Engineer: What surface does the binder cover on its target, the uncharacterized protein y4iR from Sinorhizobium fredii?

The target sequence is: MKNVAYLLDPETTLFRTVEVADGTGLAPIFSLLGCRLVQMIRFDDSHALFLDDEGLRDGITAFTVFASYPQPLGGKIVLIRGDGSEPHFSPSIKIEDAAVHFKCCRPVLDPVFVTADDATPKGLILPGALADLKVRIEQRPPMLMDGRHDVYRARGDGLNS

The starting minibinder, of 63 residues, is: SNMTKEELKKEMWKVAKEAVKNGDDKDETIEELLEKAAENGYVGQDSIEYFVRLQELFKRLRQ

Predicted structure:
């Protein structure tokens, strides 16, 4: 019997089922994440998310919003059943139903140069000033891959709390 | 009552400037400010905005 896990990559927005060999513990999960230190977040009563403990780092350009978690998530995310202590951890939730809890977010930075404090009404905009950095968040539901290799956008309703 | 987005941005600037002056750890300072933002109701997408603003702010303050 094979285990499966669900893998979300916010860079590509792809949320897909991956097969993993059973009997190897969490090593396949660490390999999917590409990291040595992981954190675990409860997805629900029966499932957990695993992700890079240092996923929020300089230069990151894509994030995940998980509906039940207040802070942004960085890097790839793996969803399994349980907490990884059992040899069989295939999710008991359909990938479509899990996907509604995520939004893939890409911030777009528009620097706004601010007027010098010499109080000109029309404003002299100075390069490099930070007072009005505009941040726009491009947000999309994950893209799913079904068993026929079709790709489609998940519904976003699960983030309407 | 909770801080507005503008008040939180001013607090973010003040705390980040002090952290750079004192040599405080950047990641710990960002974590603290994200927690304060969440306490004021700025979660999810708003939290991404604050994280991105904090990263840019620290980058510029090091210049």
């Amino acid at each position: 019997m094979k285990n499966v896990a669900y893998l979300l990559d916010p860079e590509t927005t792809l949320f897909r089922t991956v097969e993993v060999a059973d009997g190897t513990g969490l090593a396949p999960i660490f390999s999917l994440l590409g990291c040595r230190l992981v954190q675990m977040i409860r997805f629900d009563d029966s499932h957990a998310l695993f992700l890079d403990d240092e996923g929020l780092r300089d230069g990151i350009t894509a994030f995940t919003v998980f509906a039940s978690y207040p802070q942004p998530l960085g890097g790839k995310i793996v969803l399994i059943r349980g907490d990884g202590s059992e040899p069989h951890f295939s999710p008991s939730i359909k990938i479509e139903d899990a996907a509604v809890h995520f939004k893939c977010c890409r911030p777009v930075l528009d620097p706004v140069f601010v007027t010098a404090d010499d109080a000109t009404p029309k404003g002299l905009i100075l390069p490099g000033a930070l007072a009005d950095l505009k941040v726009r968040i491009e947000q999309r539901p994950p893209m799913l891959m079904d068993g026929r290799h079709d790709v489609y956008r998940a519904r976003g309703d699960g983030l309407n709390s | 009552s909770n801080m507005t987005k503008e008040e939180l941005k001013k607090e973010m600037w003040k705390v980040a400037k002090e952290a750079v002056k004192n040599g405080d750890d950047k990641d710990e300072t960002i974590e603290e400010l994200l927690e304060k933002a969440a306490e004021n109701g700025y979660v999810g997408q708003d939290s991404i905005e604050y994280f991105v603003r904090l990263q840019e702010l620290f980058k510029r303050l090091r210049q």

Analyst: It covers a largely hydrophobic patch of strands and adjoining loops, mainly with its third helix. All structures and effects here are computed rather than measured, and each outcome reflects how a prediction rates the interface.

Engineer: The first step is Leu57Ala in the binder's helix 3. What happens?

Analyst: Leu57 has no consistent contact with the target, yet predicted affinity is lower with alanine. The binder can no longer be placed reliably. Leucine may support the binder's own fold, and it stays.

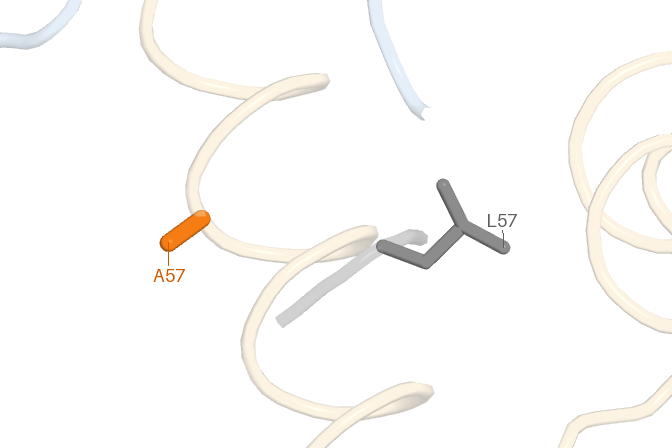
Leu57Ala, with the old binder overlaid on the new pose, the old side chain gray and the new one orange; target residues, blue in close-ups, are too distant to appear. The close-ups each come from a single predicted structure, whose polar contacts are dashed; the text counts only contacts that most of the models share.

Engineer: What about Gln55Ile, in the same helix?

Analyst: Gln55 rests against the target's Asp58 and hydrogen bonds to it. The modelled interface deteriorates, and the binder's position becomes uncertain. A hydrocarbon side chain is probably a poor neighbour for that carboxylate. The starting sequence remains the best design so far.

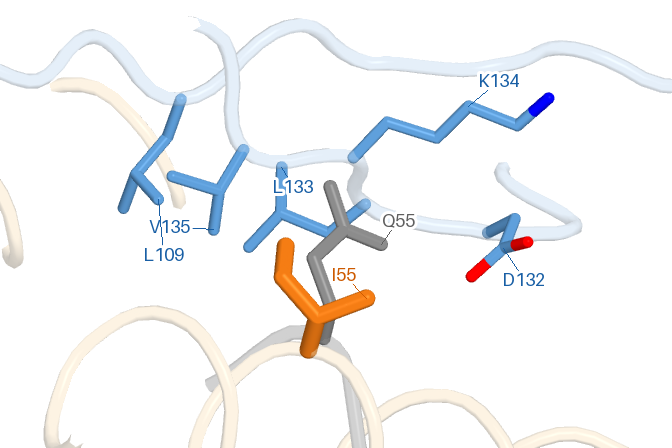
Gln55Ile, with the old binder overlaid on the new pose, beside target Leu109, Asp132, Leu133, Lys134 and Val135.

Engineer: How does Arg53Phe fare?

Analyst: Arg53, in helix 3, touches the target's Leu133 and Val135 and hydrogen bonds to the Leu133 backbone. Predicted affinity is higher, so this becomes the best design so far. Phe53 lies against Leu133 and the binder shifts. Its Lys9 takes over the backbone hydrogen bond, and its Trp13 meets target Asp132 and Leu133. Some contacts go, including the salt bridge from binder Lys26 to target Asp58. The gain may come from a nonpolar ring suiting the leucine while helix 1 joins the interface.

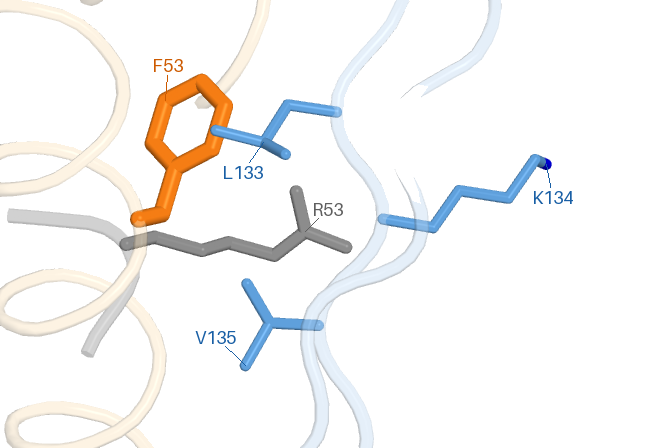
Arg53Phe with target Leu133, Lys134 and Val135.

Engineer: With Phe53 in place, what does Val52Leu do?

Analyst: Val52, in helix 3, sits on the target's Pro107, Leu109 and Val135. Predicted affinity is far lower with leucine, so valine stays. Leu52 keeps only Pro107, the binder shifts, and its Lys9 loses both the hydrogen bond and a salt bridge to target Asp132. The longer side chain seems to fit this spot badly.

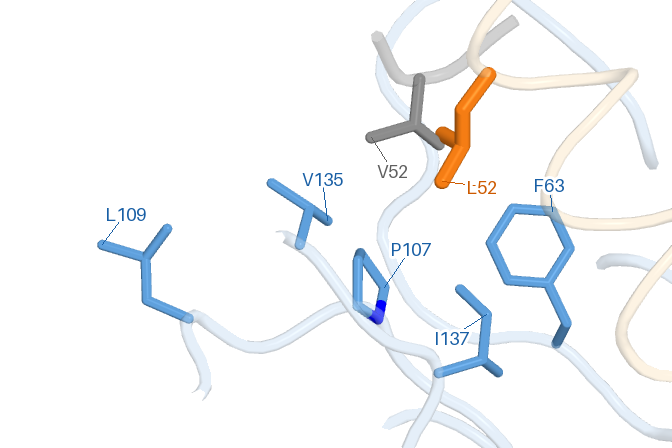
Val52Leu with target Phe63, Pro107, Leu109, Val135 and Ile137.

Engineer: And Arg60Tyr, near the end of helix 3?

Analyst: Arg60 leans on the target's Pro111 and Leu130. The modelled interface deteriorates sharply, and arginine is retained. No dependable arrangement emerges for the tyrosine variant. Perhaps a rigid ring cannot follow the surface as a flexible, charged chain does.

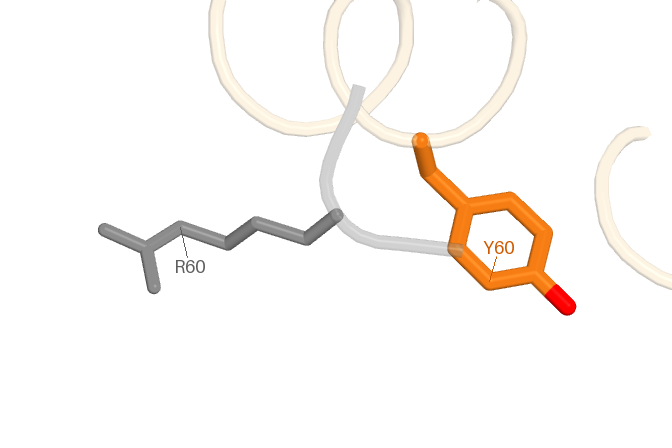
Arg60Tyr, with the old binder overlaid on the new pose and no target residue near enough to draw.

Engineer: What if binder position 55 is shortened, with Gln55Asn?

Analyst: Gln55 still hydrogen bonds to target Asp58. Predicted affinity is about the same, and glutamine stays. Asn55 only grazes Asp58, while binder Lys26 regains its salt bridge there. Taken with the isoleucine result, this suggests that polarity matters more than that particular hydrogen bond.

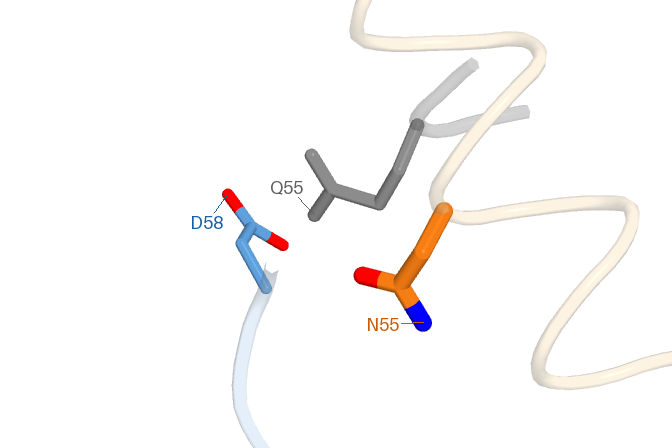
Gln55Asn with target Asp58.

Engineer: The next step is Glu49Ile, in helix 3. What follows?

Analyst: Glu49 lies against the target's Ile137. The modelled interface improves, and the replacement is carried forward. Ile49 contacts both Val135 and Ile137, and binder Ile48 reaches target Ile60, though binder Gln45 and Arg60 give up some contact. A branched hydrocarbon probably suits these nonpolar strand residues better than a carboxylate, which is costly to shield from water.

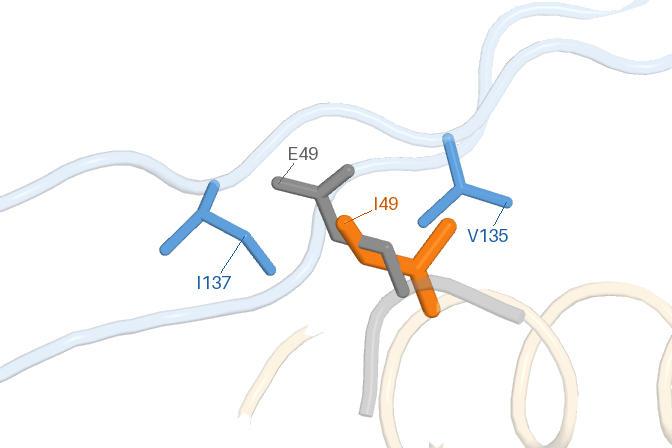
Glu49Ile with target Val135 and Ile137.

Engineer: What comes of Phe51Asp, further along that helix?

Analyst: Phe51 rests on the target's Ile60, in a loop. Predicted affinity is slightly higher, so Asp51 joins Ile49 and Phe53 in the best design so far. Aspartate hardly reaches Ile60, and the contacts do not explain the small gain. The ring appears to be dispensable.

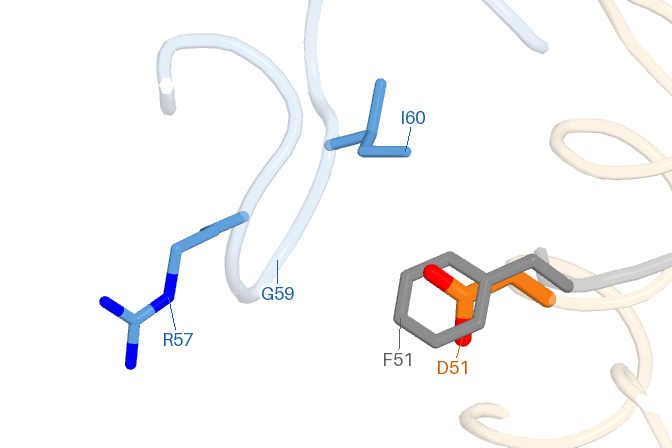
Phe51Asp with target Arg57, Gly59 and Ile60.

Engineer: How about Glu56Ile, also in helix 3?

Analyst: Glu56 lies across the target's Leu109 and Leu133. Predicted affinity is much lower, and glutamate is kept. The variant has no trustworthy placement, so the cause is unclear. Glutamate may offer its methylene groups to the leucines while its charged tip stays in water, which isoleucine cannot imitate.

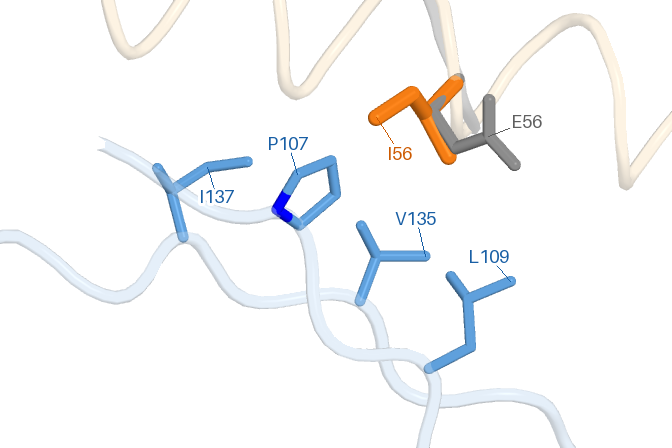
Glu56Ile, with the old binder overlaid on the new pose, beside target Pro107, Leu109, Val135 and Ile137.

Engineer: What does a ring do at binder position 52, with Val52Phe?

Analyst: Valine is still seated on target Pro107, Leu109 and Val135. The modelled interface deteriorates, so the replacement is dropped. Phe52 keeps those partners and adds Val108, but binder Glu56 loses target Leu133 and binder Arg60 loses target Pro111. The bulk may disturb how the rest of the helix lies.

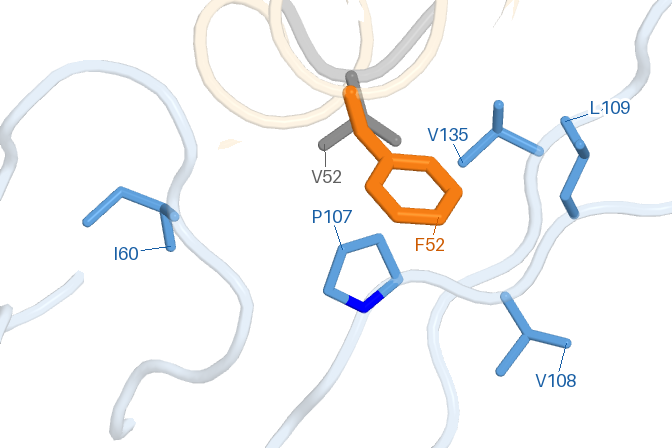
Val52Phe with target Ile60, Pro107, Val108, Leu109 and Val135.

Engineer: Glu32Lys reverses a charge in helix 2. What is the effect?

Analyst: Glu32 has no lasting contact with the target. Predicted affinity is essentially unchanged, and glutamate stays. Lysine finds no partner either, which probably explains the indifference.

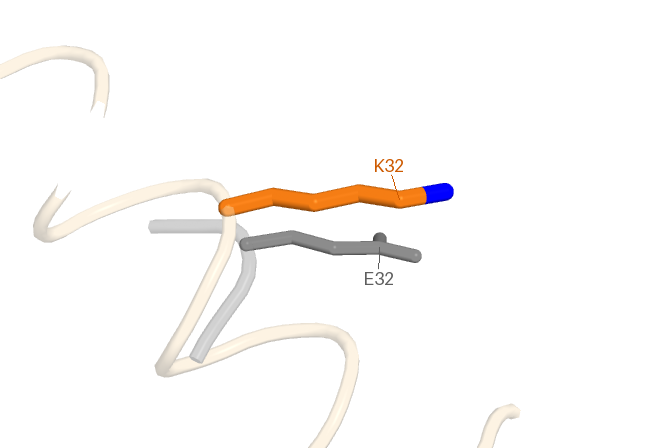
Glu32Lys, with no target residue near enough to draw.

Engineer: And Gly44Leu, in the loop before helix 3?

Analyst: Gly44 just brushes the target's Gln71 and Pro72. With leucine the modelled interface deteriorates greatly, so glycine remains. Leu44 presses on target Pro70, Gln71 and Pro72, while binder Trp13 trades target Leu133 for Ala131. Glycine may allow a backbone turn or close approach that a side chain hinders.

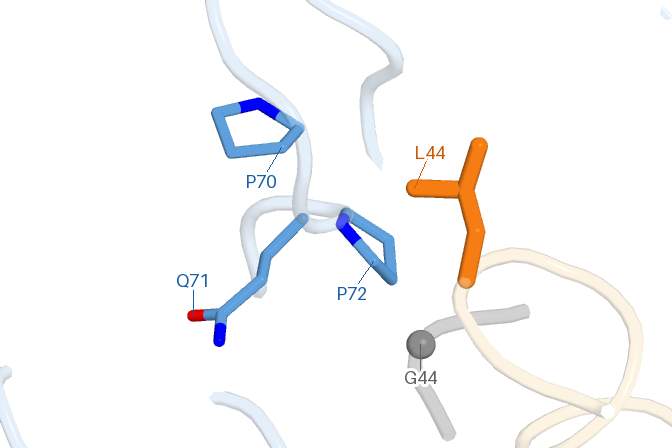
Gly44Leu with target Pro70, Gln71 and Pro72.

Engineer: What about Lys14Arg, in helix 1?

Analyst: Lys14 does not steadily engage the target. The modelled interface holds about level, and the replacement is not adopted. Arginine keeps the charge and likewise has no regular partner, so there is presumably little to change.

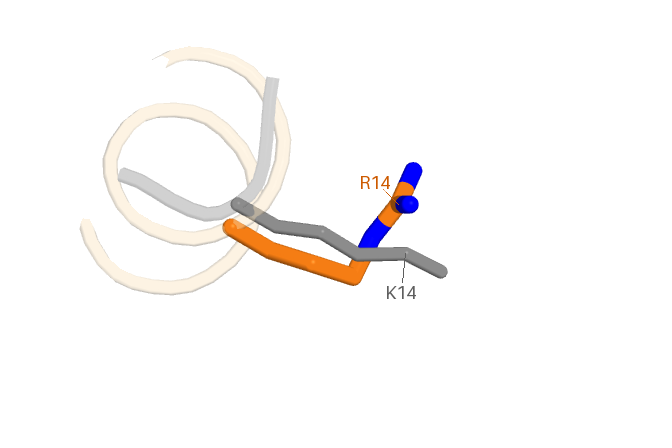
Lys14Arg, with no target residue close enough to show.

Engineer: How does Val52Leu fare now that the binder carries Ile49 and Asp51?

Analyst: Valine contacts target Pro107, Leu109 and Val135, as before. Predicted affinity is again far lower, and valine stays. Leucine retains only Pro107, and binder Ile48 loses target Ile60. Since the larger phenylalanine costs less, shape seems to matter here beyond size alone.

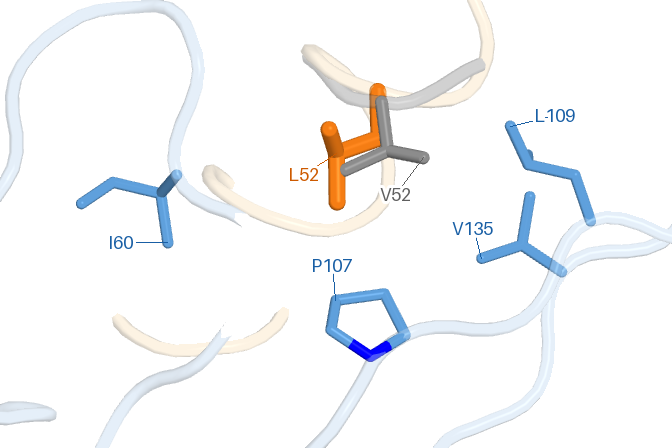
Val52Leu with target Ile60, Pro107, Leu109 and Val135.

Engineer: What happens with Glu56Phe?

Analyst: Binder Glu56 touches target Leu109 and Leu133. The ring gives lower predicted affinity and is not kept. Phe56 holds both leucines and adds target Pro111 and Leu130, while binder Arg60 moves from Pro111 to target Phe113. Both hydrophobic replacements at position 56 lose, so glutamate's charge or flexibility may count for more than extra contact.

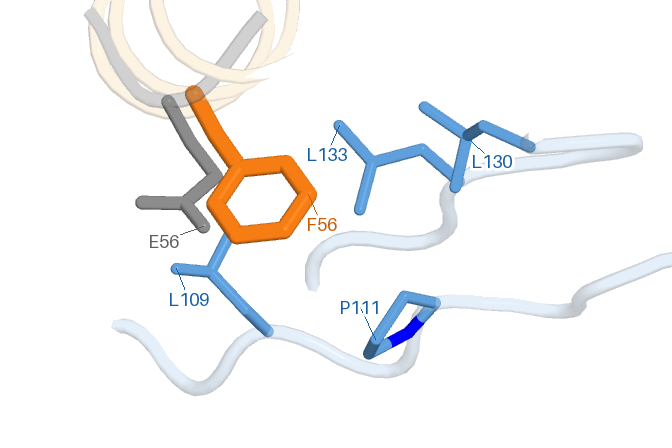
Glu56Phe with target Leu109, Pro111, Leu130 and Leu133.

Engineer: And the step Glu35Lys, in helix 2?

Analyst: Glu35 has no persistent target partner. Predicted affinity stays about where it was, as does the best design so far. Lys35 has none either, suggesting that this charge matters little to the interface.

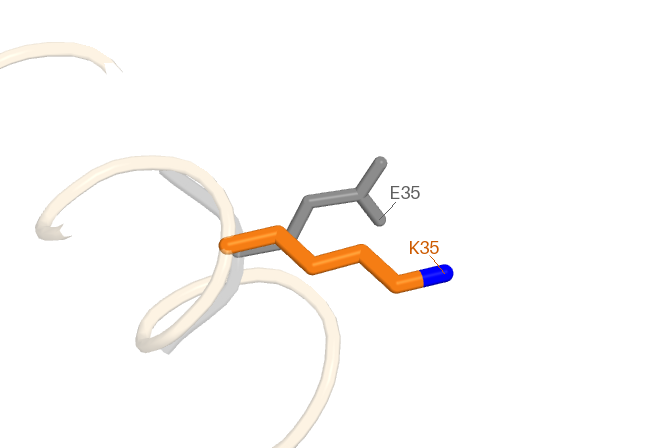
Glu35Lys, with no target residue within drawing distance.

Engineer: What does Lys9Tyr do in helix 1?

Analyst: Lys9 forms a salt bridge with target Asp132 and a hydrogen bond to the backbone of target Leu133. The modelled interface deteriorates severely, so lysine is retained. Where the variant sits is uncertain. Tyrosine lacks the positive charge, and probably cannot reproduce that pair of interactions.

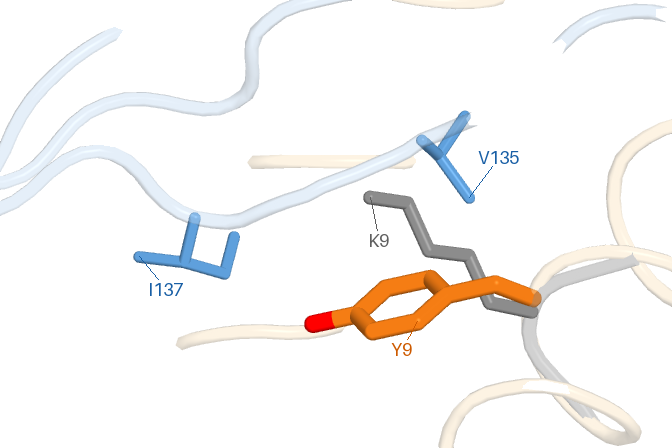
Lys9Tyr, with the old binder overlaid on the new pose, beside target Val135 and Ile137.

Engineer: How does Gly44Trp turn out in the binder's loop?

Analyst: Glycine only skims target Gln71 and Pro72. Predicted affinity is lower, and glycine stays. Trp44 contacts target Phe63, Pro70, Gln71 and Pro72 and hydrogen bonds to the Pro70 backbone, but binder Gln45 loses Phe63. The loop again seems to prefer glycine, though the contacts do not settle why tryptophan costs less than leucine.

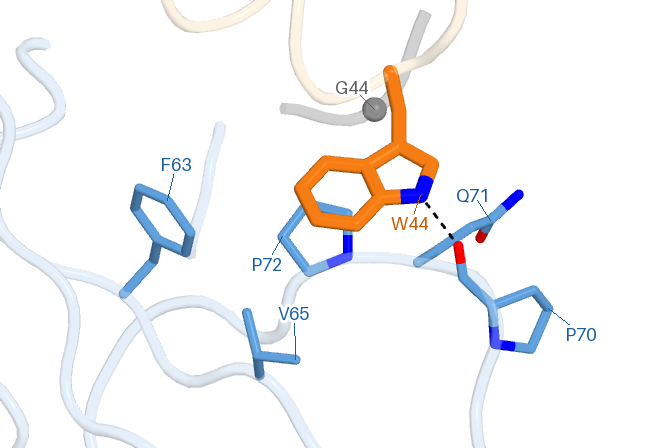
Gly44Trp with target Phe63, Val65, Pro70, Gln71 and Pro72.

Engineer: Which design is best overall?

Analyst: The one carrying Glu49Ile, Phe51Asp and Arg53Phe. Its predicted affinity is far higher than the starting design's, and its interface is modelled with confidence.

Its sequence is: SNMTKEELKKEMWKVAKEAVKNGDDKDETIEELLEKAAENGYVGQDSIIYDVFLQELFKRLRQ

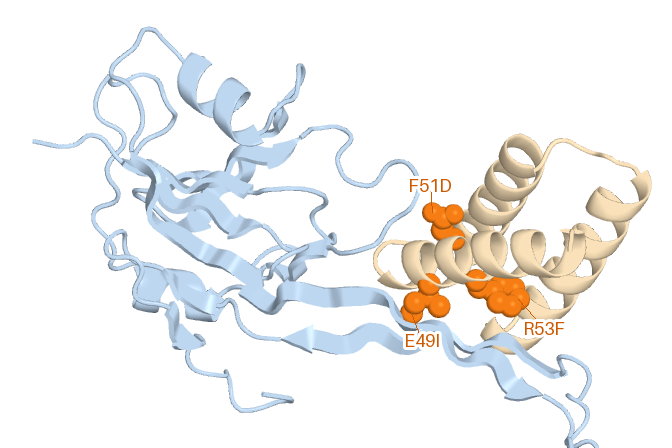
The whole final complex, with the target pale blue, the binder pale orange and the side chains that differ from the start as orange spheres.

Engineer: So what does this target want from a binder?

Analyst: The predictions favor a hydrophobic face on helix 3 with closely fitted side chains. Binder Ile48 covers target Leu56, Ile60, Phe63 and Pro72, with binder Gln45 alongside. Ile49 meets the target's Val135 and Ile137, compact Val52 fits its Pro107, Leu109 and Val135, and aromatic Phe53 lies on its Leu133.

Around that face, they favor long, charged side chains on the binder: Lys9 for target Asp132 and the Leu133 backbone, Glu56 over the target's leucines, and Arg60 on target Pro111. Binder Trp13 adds cover on target Leu130, Asp132 and Leu133. Binder position 55 appears to suit a polar residue, position 51 does slightly better with aspartate than phenylalanine, and the replacements at 14, 32 and 35 make little difference.

The predictions argue against leucine or phenylalanine at binder position 52, bulk at Gly44, hydrophobic residues at 55 or 56, tyrosine at 9 or 60, and trimming Leu57 to alanine. Added contact alone is a poor guide, since Phe52, Phe56 and Trp44 each touch more of the target and each give lower predicted affinity.